The binder covered a surface of β-strands and adjoining loops on a probable glycine cleavage system H protein from an unclassified Candidatus Bathyarchaeota archaeon. Exposed nonpolar side chains lay there among several basic residues and a glutamate. All structures and effects on binding described here were computed predictions, and none was measured.

Target sequence: MGKIEEFDLPEELYYFEEGRSWAKIESDGRVRVGLSDIAVKMASDIIFIRLKPKNATVVQGKGFGTMESSKWVGPLKSPVAGTIVESNDSLTKNPANIVKDPYGEGWAVVIQPTNLEEDLKNLLHNTEQLTTWAKKERENLQNK

Starting minibinder, 76 residues: MTFEELIEMMLKAADKFGVKESEIKEAYSEDDLKIYQFELDGKRTVFIFDYDENVGMQPYVSGKAPEDLKDYFYNQ

Here is the predicted structure of the unmutated complex.
């Protein structure tokens, strides 16, 4: 079910369009964050990922890390504000995990949110929003 | 360390390896994150200066940067 256009977009997650990142609200209220399949396909070959360490803070749209790919270098933009309580060390040692399993082993950080209710208003969540976004990004990918 | 000090260190390292300031591209710039890049021997060298109030300044050299360039930068 998760395929929309040519992208794997699990519909139970929230997505930050500007950062092409995903957010999963976990049962303890913390937010798991990573890069979506759209981000993976847009980046092509990922050369490195650097994640902010535990205790660093972010706001929506600010970097929780940086990524260099063959085509691009820039911030990994957070879907939510908060404090980073865990960073995935295995991801920085093996960035290929993002490509192989972007929503599982490819997770990047876990955030203790500080503005969740407001931040969620700016995230994509339902099938209609995800389909609209995927069509837009499919055009971006075709245009390079 | 400040962004200004790190940029100066980067400029010295680039100059040491024959890269002029005019050849350095600012790939990203916000108050707390600056990313610079340039080519050296056909390979991209990337400097990342990332500041966080709680953890401080986090400088990093990435890409296909030559090891001796990285050594020069980090040993300033």

The binder presented three strands and nearby loops. Its Tyr28, Leu33 and Ile35 covered the target stretch from Val73 to Pro75, while its Ile48, Tyr60 and Ser62 gathered around target Phe48. Binder Arg44 formed a salt bridge with target Glu68, and binder Asp50 paired with target Arg50 and Lys52. Each variant was compared with the parent sequence, the best design at that point. Below, residues belong to the binder unless assigned to the target.

The predicted outcome of Q37I, I48V and Q58M was a gain in binding. Ile37 rested against target Val73, which glutamine had only grazed, and Met58 exchanged a marginal contact with target Arg50 for packing against target Pro53. The shorter Val48 drew back from target Phe48 and Thr66, and Asp50 lost its bridge to target Arg50. The added nonpolar contacts may have outweighed these losses. All three substitutions were carried forward.

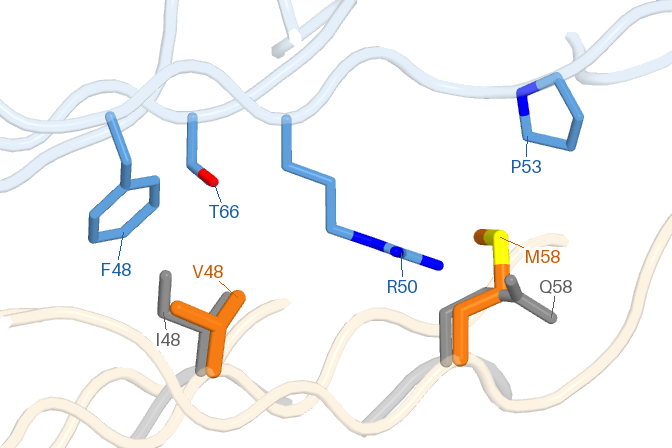
I48V and Q58M near target Phe48, Arg50, Pro53 and Thr66, with old side chains gray, new ones orange and target residues blue. Each close-up shows one of several predicted models, with close polar atoms joined by dashes; a bond that most other predictions lack is treated as absent in the text.

For the D32A and D52S variant, predicted binding was essentially unchanged. Ala32 gave up a salt bridge to target Lys62 but hydrogen-bonded through its backbone to target Lys52. Ser52 stayed against target Ala56 without aspartate's hydrogen bond to the backbone of target Thr57. Neither carboxylate appeared essential, and the parent sequence was kept.

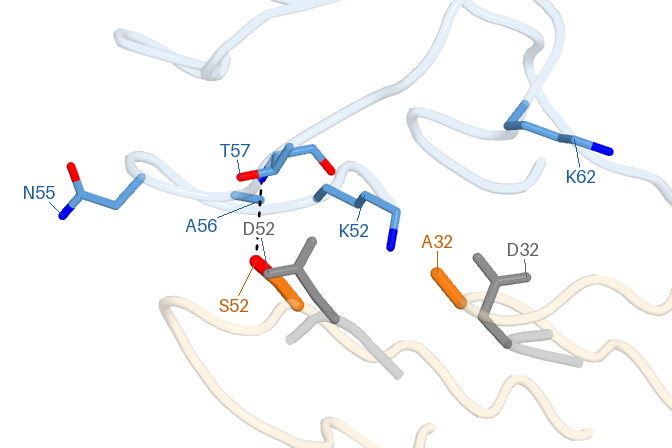
D52S and D32A with target Lys52, Ala56, Thr57 and Lys62.

With D32E and D52A, the computed binding outlook was neutral. Glu32 retained the charge but not the bridge to target Lys62, while Ala52 kept only the contact with target Ala56. A small side chain again seemed sufficient at position 52. Neither substitution was adopted.

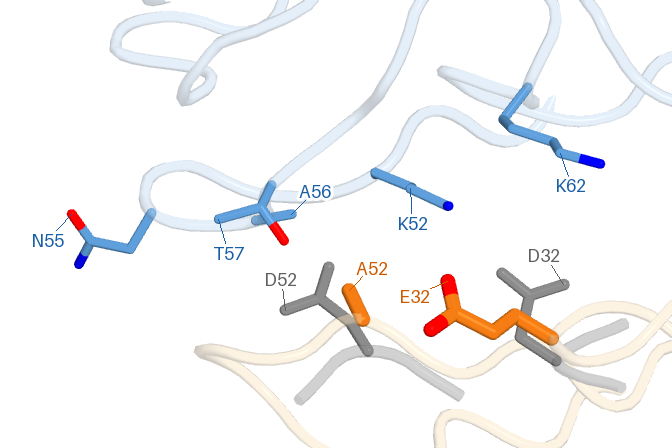
D52A and D32E with target Ala56, Thr57 and Lys62.

When Y28F and M58Q were introduced into the parent sequence, predicted binding declined. Phe28 lay against target Pro75 as tyrosine had. Gln58 left target Pro53 to hydrogen-bond with target Arg50, and Val46 lost contact with target Phe48. Reduced nonpolar packing was a plausible cause, although an effect of the missing tyrosine hydroxyl could not be excluded.

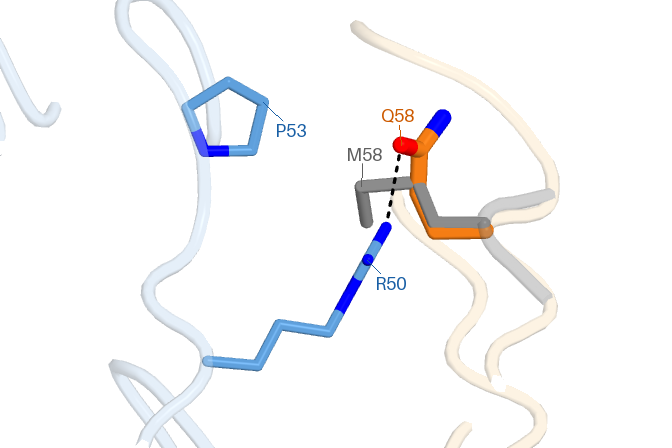
M58Q with target Arg50 and Pro53.

The modelled result of L33H, Y60D and G63K was a loss of binding. His33 hydrogen-bonded to target Thr66 and remained beside target Pro75. Asp60 formed a salt bridge with target Arg50 but no longer covered target Phe48, which also lost Val46 and Ser62 as partners. Lys63 reached that ring, but the new contacts apparently did not compensate.

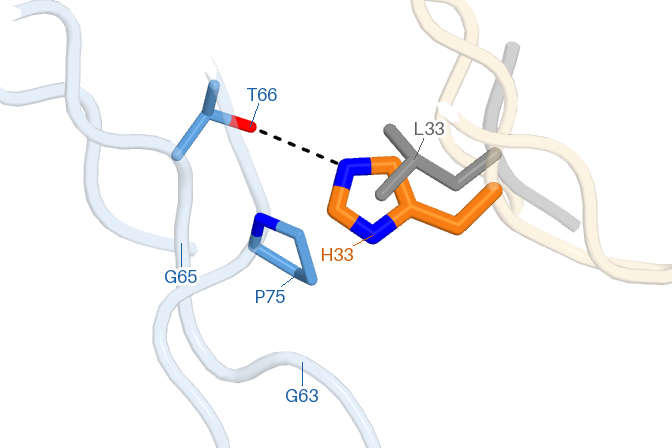
L33H with target Gly63, Gly65, Thr66 and Pro75.

For the I35A, R44K and Y60E variant, predicted binding deteriorated sharply. Ala35 surrendered most of the packing against target Val73 and Gly74. Lys44 reproduced neither arginine's salt bridge to target Glu68 nor its hydrogen bond to the backbone of target Ser69. Glu60 kept its neighbours and paired with target Arg50, so the clearest structural losses lay at the other two positions.

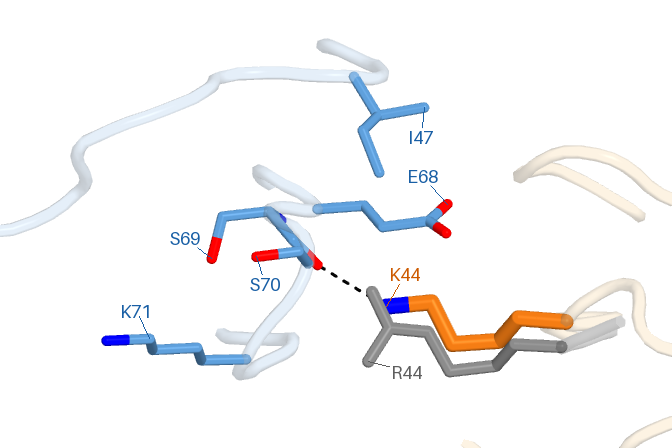
R44K with target Glu68, Ser69, Ser70 and Lys71.

The computed outlook for D52R alone was strongly negative. Aspartate had sat against target Ala56 and bonded to the backbone of target Thr57, whereas arginine brought its positive charge close to target Arg50. The binder shifted, and Leu33 and Ile35 lost packing along the first strand. Both bulk and charge repulsion may have contributed.

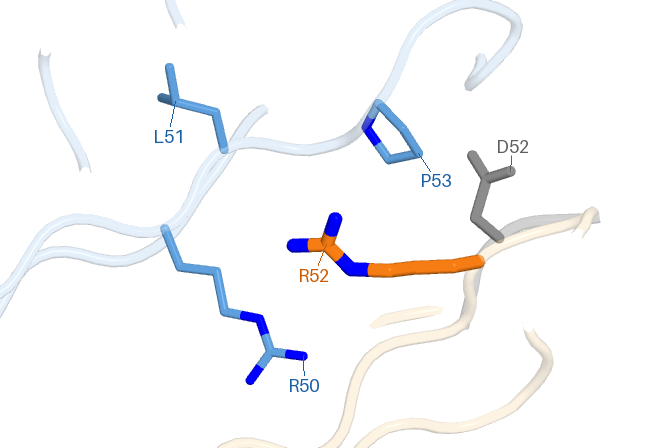
D52R with target Arg50, Leu51 and Pro53, the old binder superimposed on the new pose.

When I35Q was introduced, predicted binding fell steeply. Gln35 still met target Gly74 but lost target Val73, and Val46 parted from target Phe48. This single substitution marked position 35 as sensitive, probably because a flexible amide covered this largely nonpolar stretch of strand poorly.

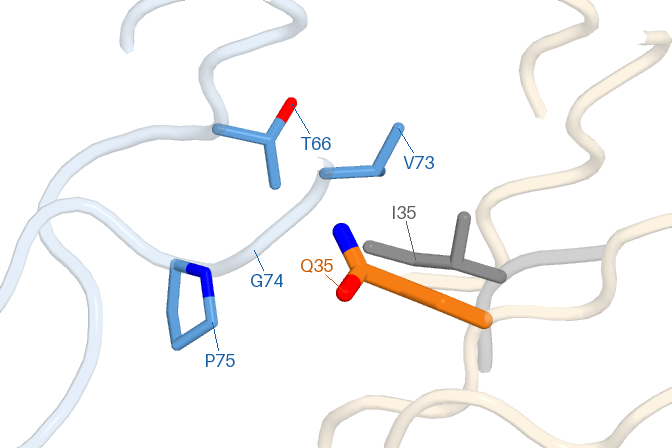
I35Q with target Thr66, Val73, Gly74 and Pro75.

Y60F produced a predicted gain in binding and entered the parent sequence. Both rings lay against target Phe48 and Arg50, and the only other change was a lost contact between Val46 and target Val73. The hydroxyl was evidently dispensable, but the contacts did not explain why removing it helped.

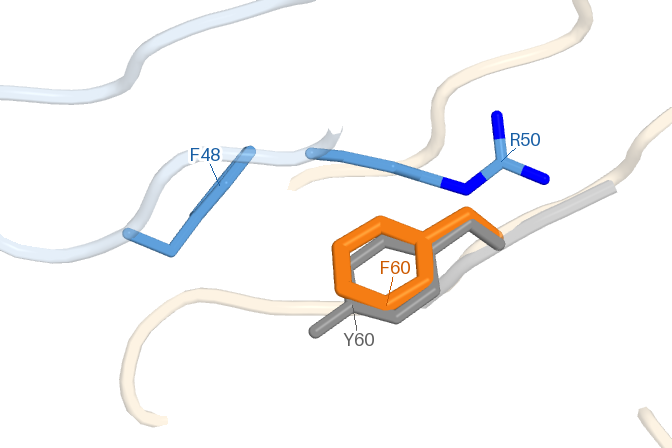
Y60F with target Phe48 and Arg50.

For the D50E and D52E variant, binding was predicted to be much weaker. Both glutamates kept the aspartates' contacts, and both engaged target Lys52, while Val55 lost its contact with target Ala56. These changes hardly accounted for so large a drop, although the longer, more flexible side chains may have fitted less well.

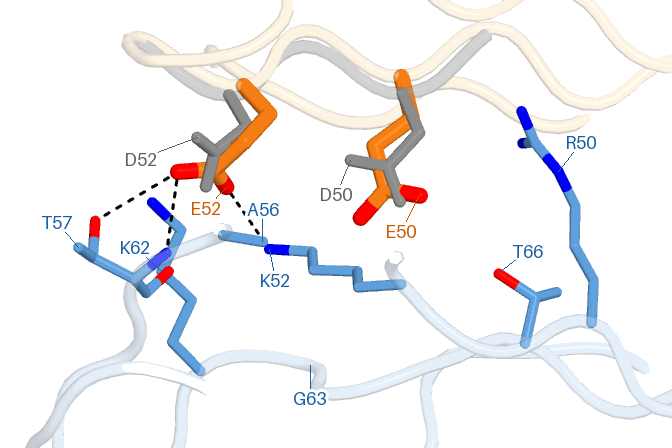
D52E and D50E with target Arg50, Lys52, Ala56 and Thr57.

With V46W, D52L and G63H, the modelled outlook was negative. Position 46 moved from target Phe48 and Glu68 to target Trp72 and Val73, and Leu52 settled against target Arg50, Lys52 and Pro53. In the shifted complex, His63 hydrogen-bonded to target Glu68 while Arg44 lost its salt bridge there. The larger side chains seemed to make new contacts at the expense of established ones.

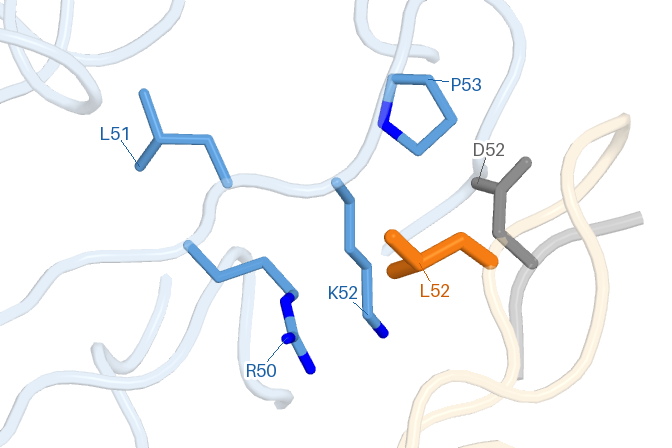
D52L with target Arg50, Lys52 and Pro53, the old binder superimposed on the new pose.

When E30D and G63P were introduced, predicted binding improved, and both were retained. Pro63 settled against target Phe48, which glycine had only brushed, while neither acid at position 30 had a lasting target partner. Proline could have added nonpolar surface and stiffened the loop, but it was not tested alone.

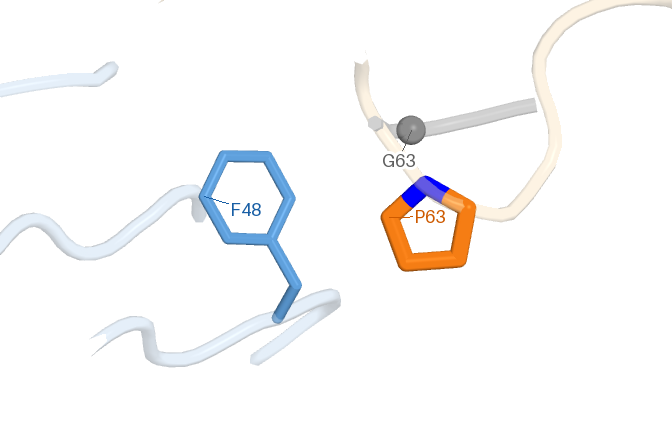
G63P with target Phe48, the old binder superimposed on the new pose.

The predicted outcome of Y28W, R44K and F60V was a large loss of binding. Trp28 spanned target Pro75 and Lys77, but Val60 no longer reached target Phe48. Lys44 preserved the bridge to target Glu68 this time, yet again missed the backbone of target Ser69. This suggested that charge alone could not replace arginine's branched hydrogen-bond donor, although the missing ring at position 60 may have mattered as much.

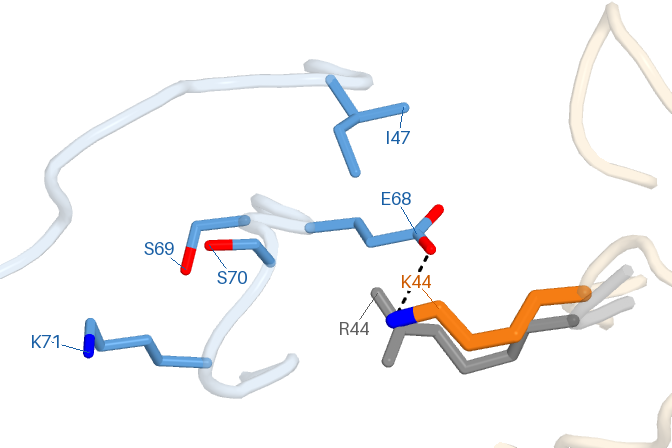
R44K with target Ile47, Glu68, Ser69 and Ser70.

For the Y28A, D32N and I35H variant, modelled binding improved. His35 kept isoleucine's contacts with target Val73 and Gly74, extended to target Pro75 and hydrogen-bonded to target Thr66. Ala28 largely withdrew from target Pro75, and Asn32 had no stable partner. Nearby, Ala27 met target Val73 and Asp30 bonded to the backbone of target Gly63. Removing the tyrosine may have made room for the histidine and let the loop settle. All three substitutions were carried forward.

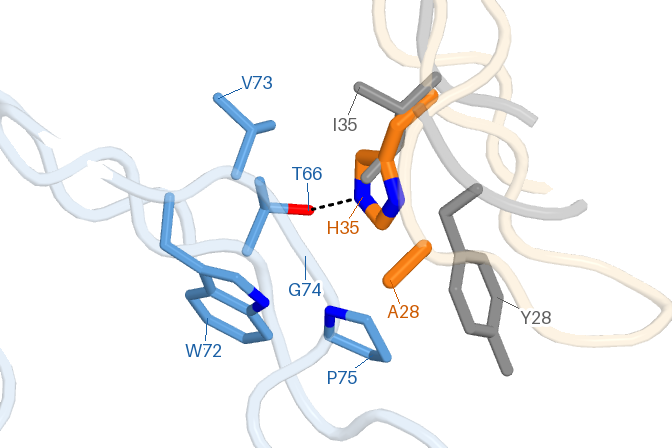
I35H and Y28A with target Thr66, Val73, Gly74 and Pro75.

The computed binding outlook for D31Y, D52H and S62F was strongly negative. In the parent sequence, Asp31 had grazed target Lys62, Asp52 had hydrogen-bonded to target Thr57, and Ser62 had adjoined target Phe48. The variant could not be placed reliably on the target, so crowding by the three larger side chains remained a conjecture.

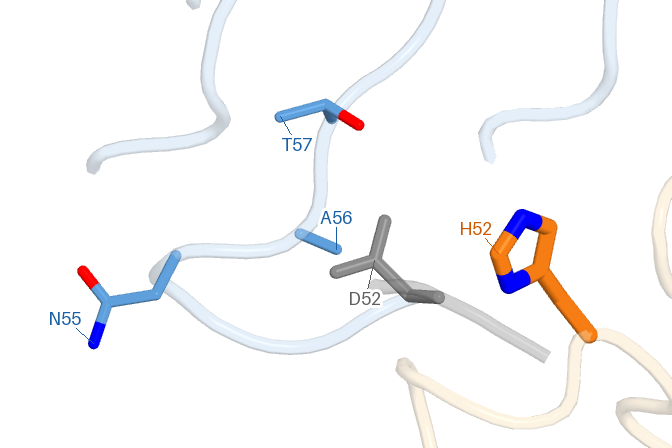
D52H with target Asn55, Ala56 and Thr57, the variant superimposed on the earlier design's pose.

When M58E and Y74F were introduced, predicted binding held steady. Glu58 traded packing against target Pro53 for a salt bridge with target Arg50, possibly an even exchange. Position 74, in the binder's second helix, made no persistent target contact with either ring. The parent sequence was kept.

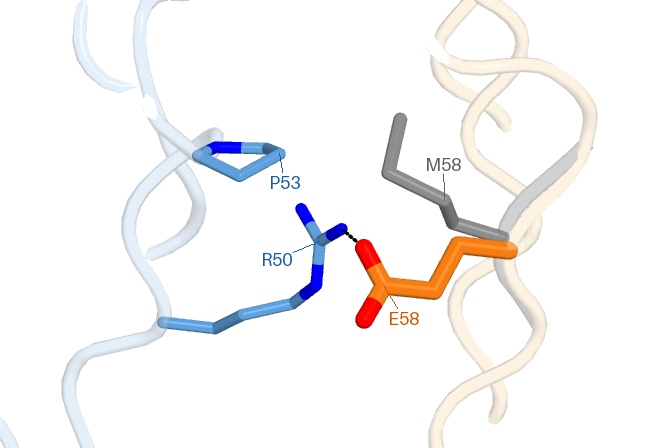
M58E with target Arg50 and Pro53.

A28F resulted in a predicted loss of binding. The ring restored packing against target Pro75, but Ala27 left target Val73 and Asp30 lost its bond to the backbone of target Gly63, though it gained a salt bridge to target Lys62. With His35 present, bulk at position 28 appeared to disturb the surrounding loop.

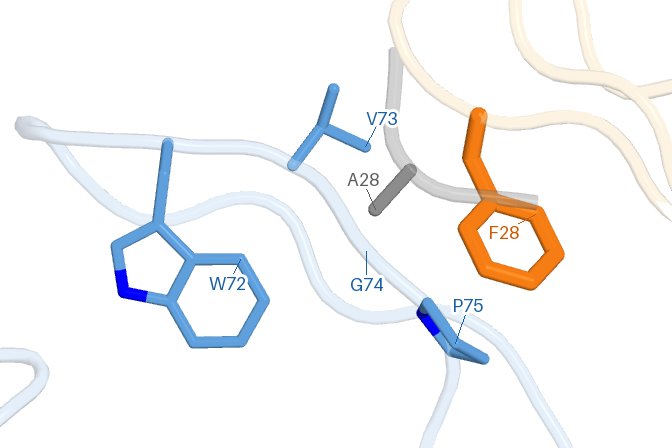
A28F with target Trp72, Val73, Gly74 and Pro75.

For the A28G, L33V and V55T variant, expected binding deteriorated greatly. Gly28 lost alanine's light contacts, Val33 fell short of target Gly63 and Pro75, and Ala27 again left target Val73. Thr55 preserved valine's contacts with target Pro53, Asn55 and Ala56. The structure therefore pointed to the first strand and preceding loop, without singling out a substitution.

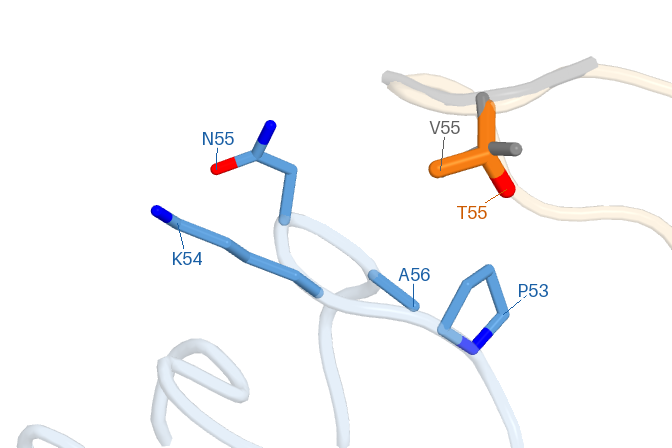
V55T with target Pro53, Lys54, Asn55 and Ala56.

With V48T, the predicted binding outlook was negative. Threonine only skimmed target Thr66, where valine had fitted closely, and Leu33, Val46 and Val55 each lost some packing. Because the two side chains are similar in shape, the likely cause was a hydroxyl replacing a methyl group at a site suited to nonpolar contact.

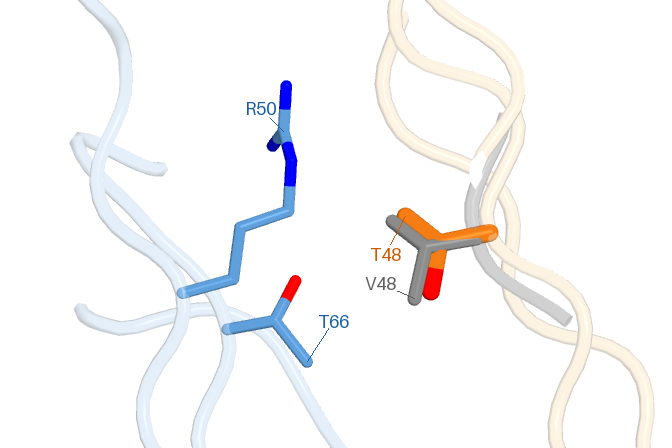
V48T with target Arg50 and Thr66.

The best design overall combined Y28A, E30D, D32N, I35H, Q37I, I48V, Q58M, Y60F and G63P. It was predicted to bind far better than the starting design, and its interface was modelled with confidence.

Final sequence: MTFEELIEMMLKAADKFGVKESEIKEAASDDNLKHYIFELDGKRTVFVFDYDENVGMMPFVSPKAPEDLKDYFYNQ

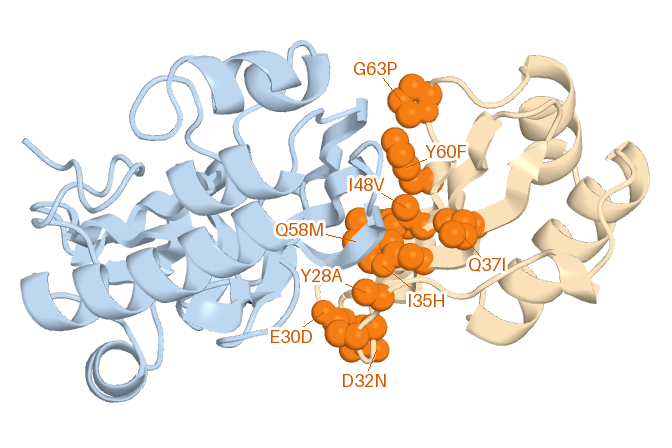
The whole final complex, with the target pale blue, the binder pale orange and side chains that differ from the start as orange spheres.

Taken together, the predictions favored nonpolar cover for target Phe48, supplied by Phe60, Pro63 and Val46, with an aliphatic residue at binder position 48 against target Thr66. Along target Val73 to Pro75, they favored Leu33, Ile37 and a side chain at position 35 able to maintain packing. The best arrangement there paired His35, which also hydrogen-bonded to target Thr66, with a small Ala28. The favored polar contacts were Arg44 against target Glu68 and the adjacent backbone, Asp50 against target Arg50 and Lys52, and a short residue such as aspartate at position 52. Position 32 was permissive, and position 58 accepted methionine or glutamate.

Single substitutions argued against glutamine at position 35, threonine at 48, arginine at 52 and, alongside His35, phenylalanine at 28. Combined substitutions argued less directly against lysine at 44, replacing Leu33, removing the ring at 60 and enlarging position 52. Extra salt bridges did not rescue variants that lost packing, and the predictions generally favored compact side chains that added contact while leaving their neighbours in place.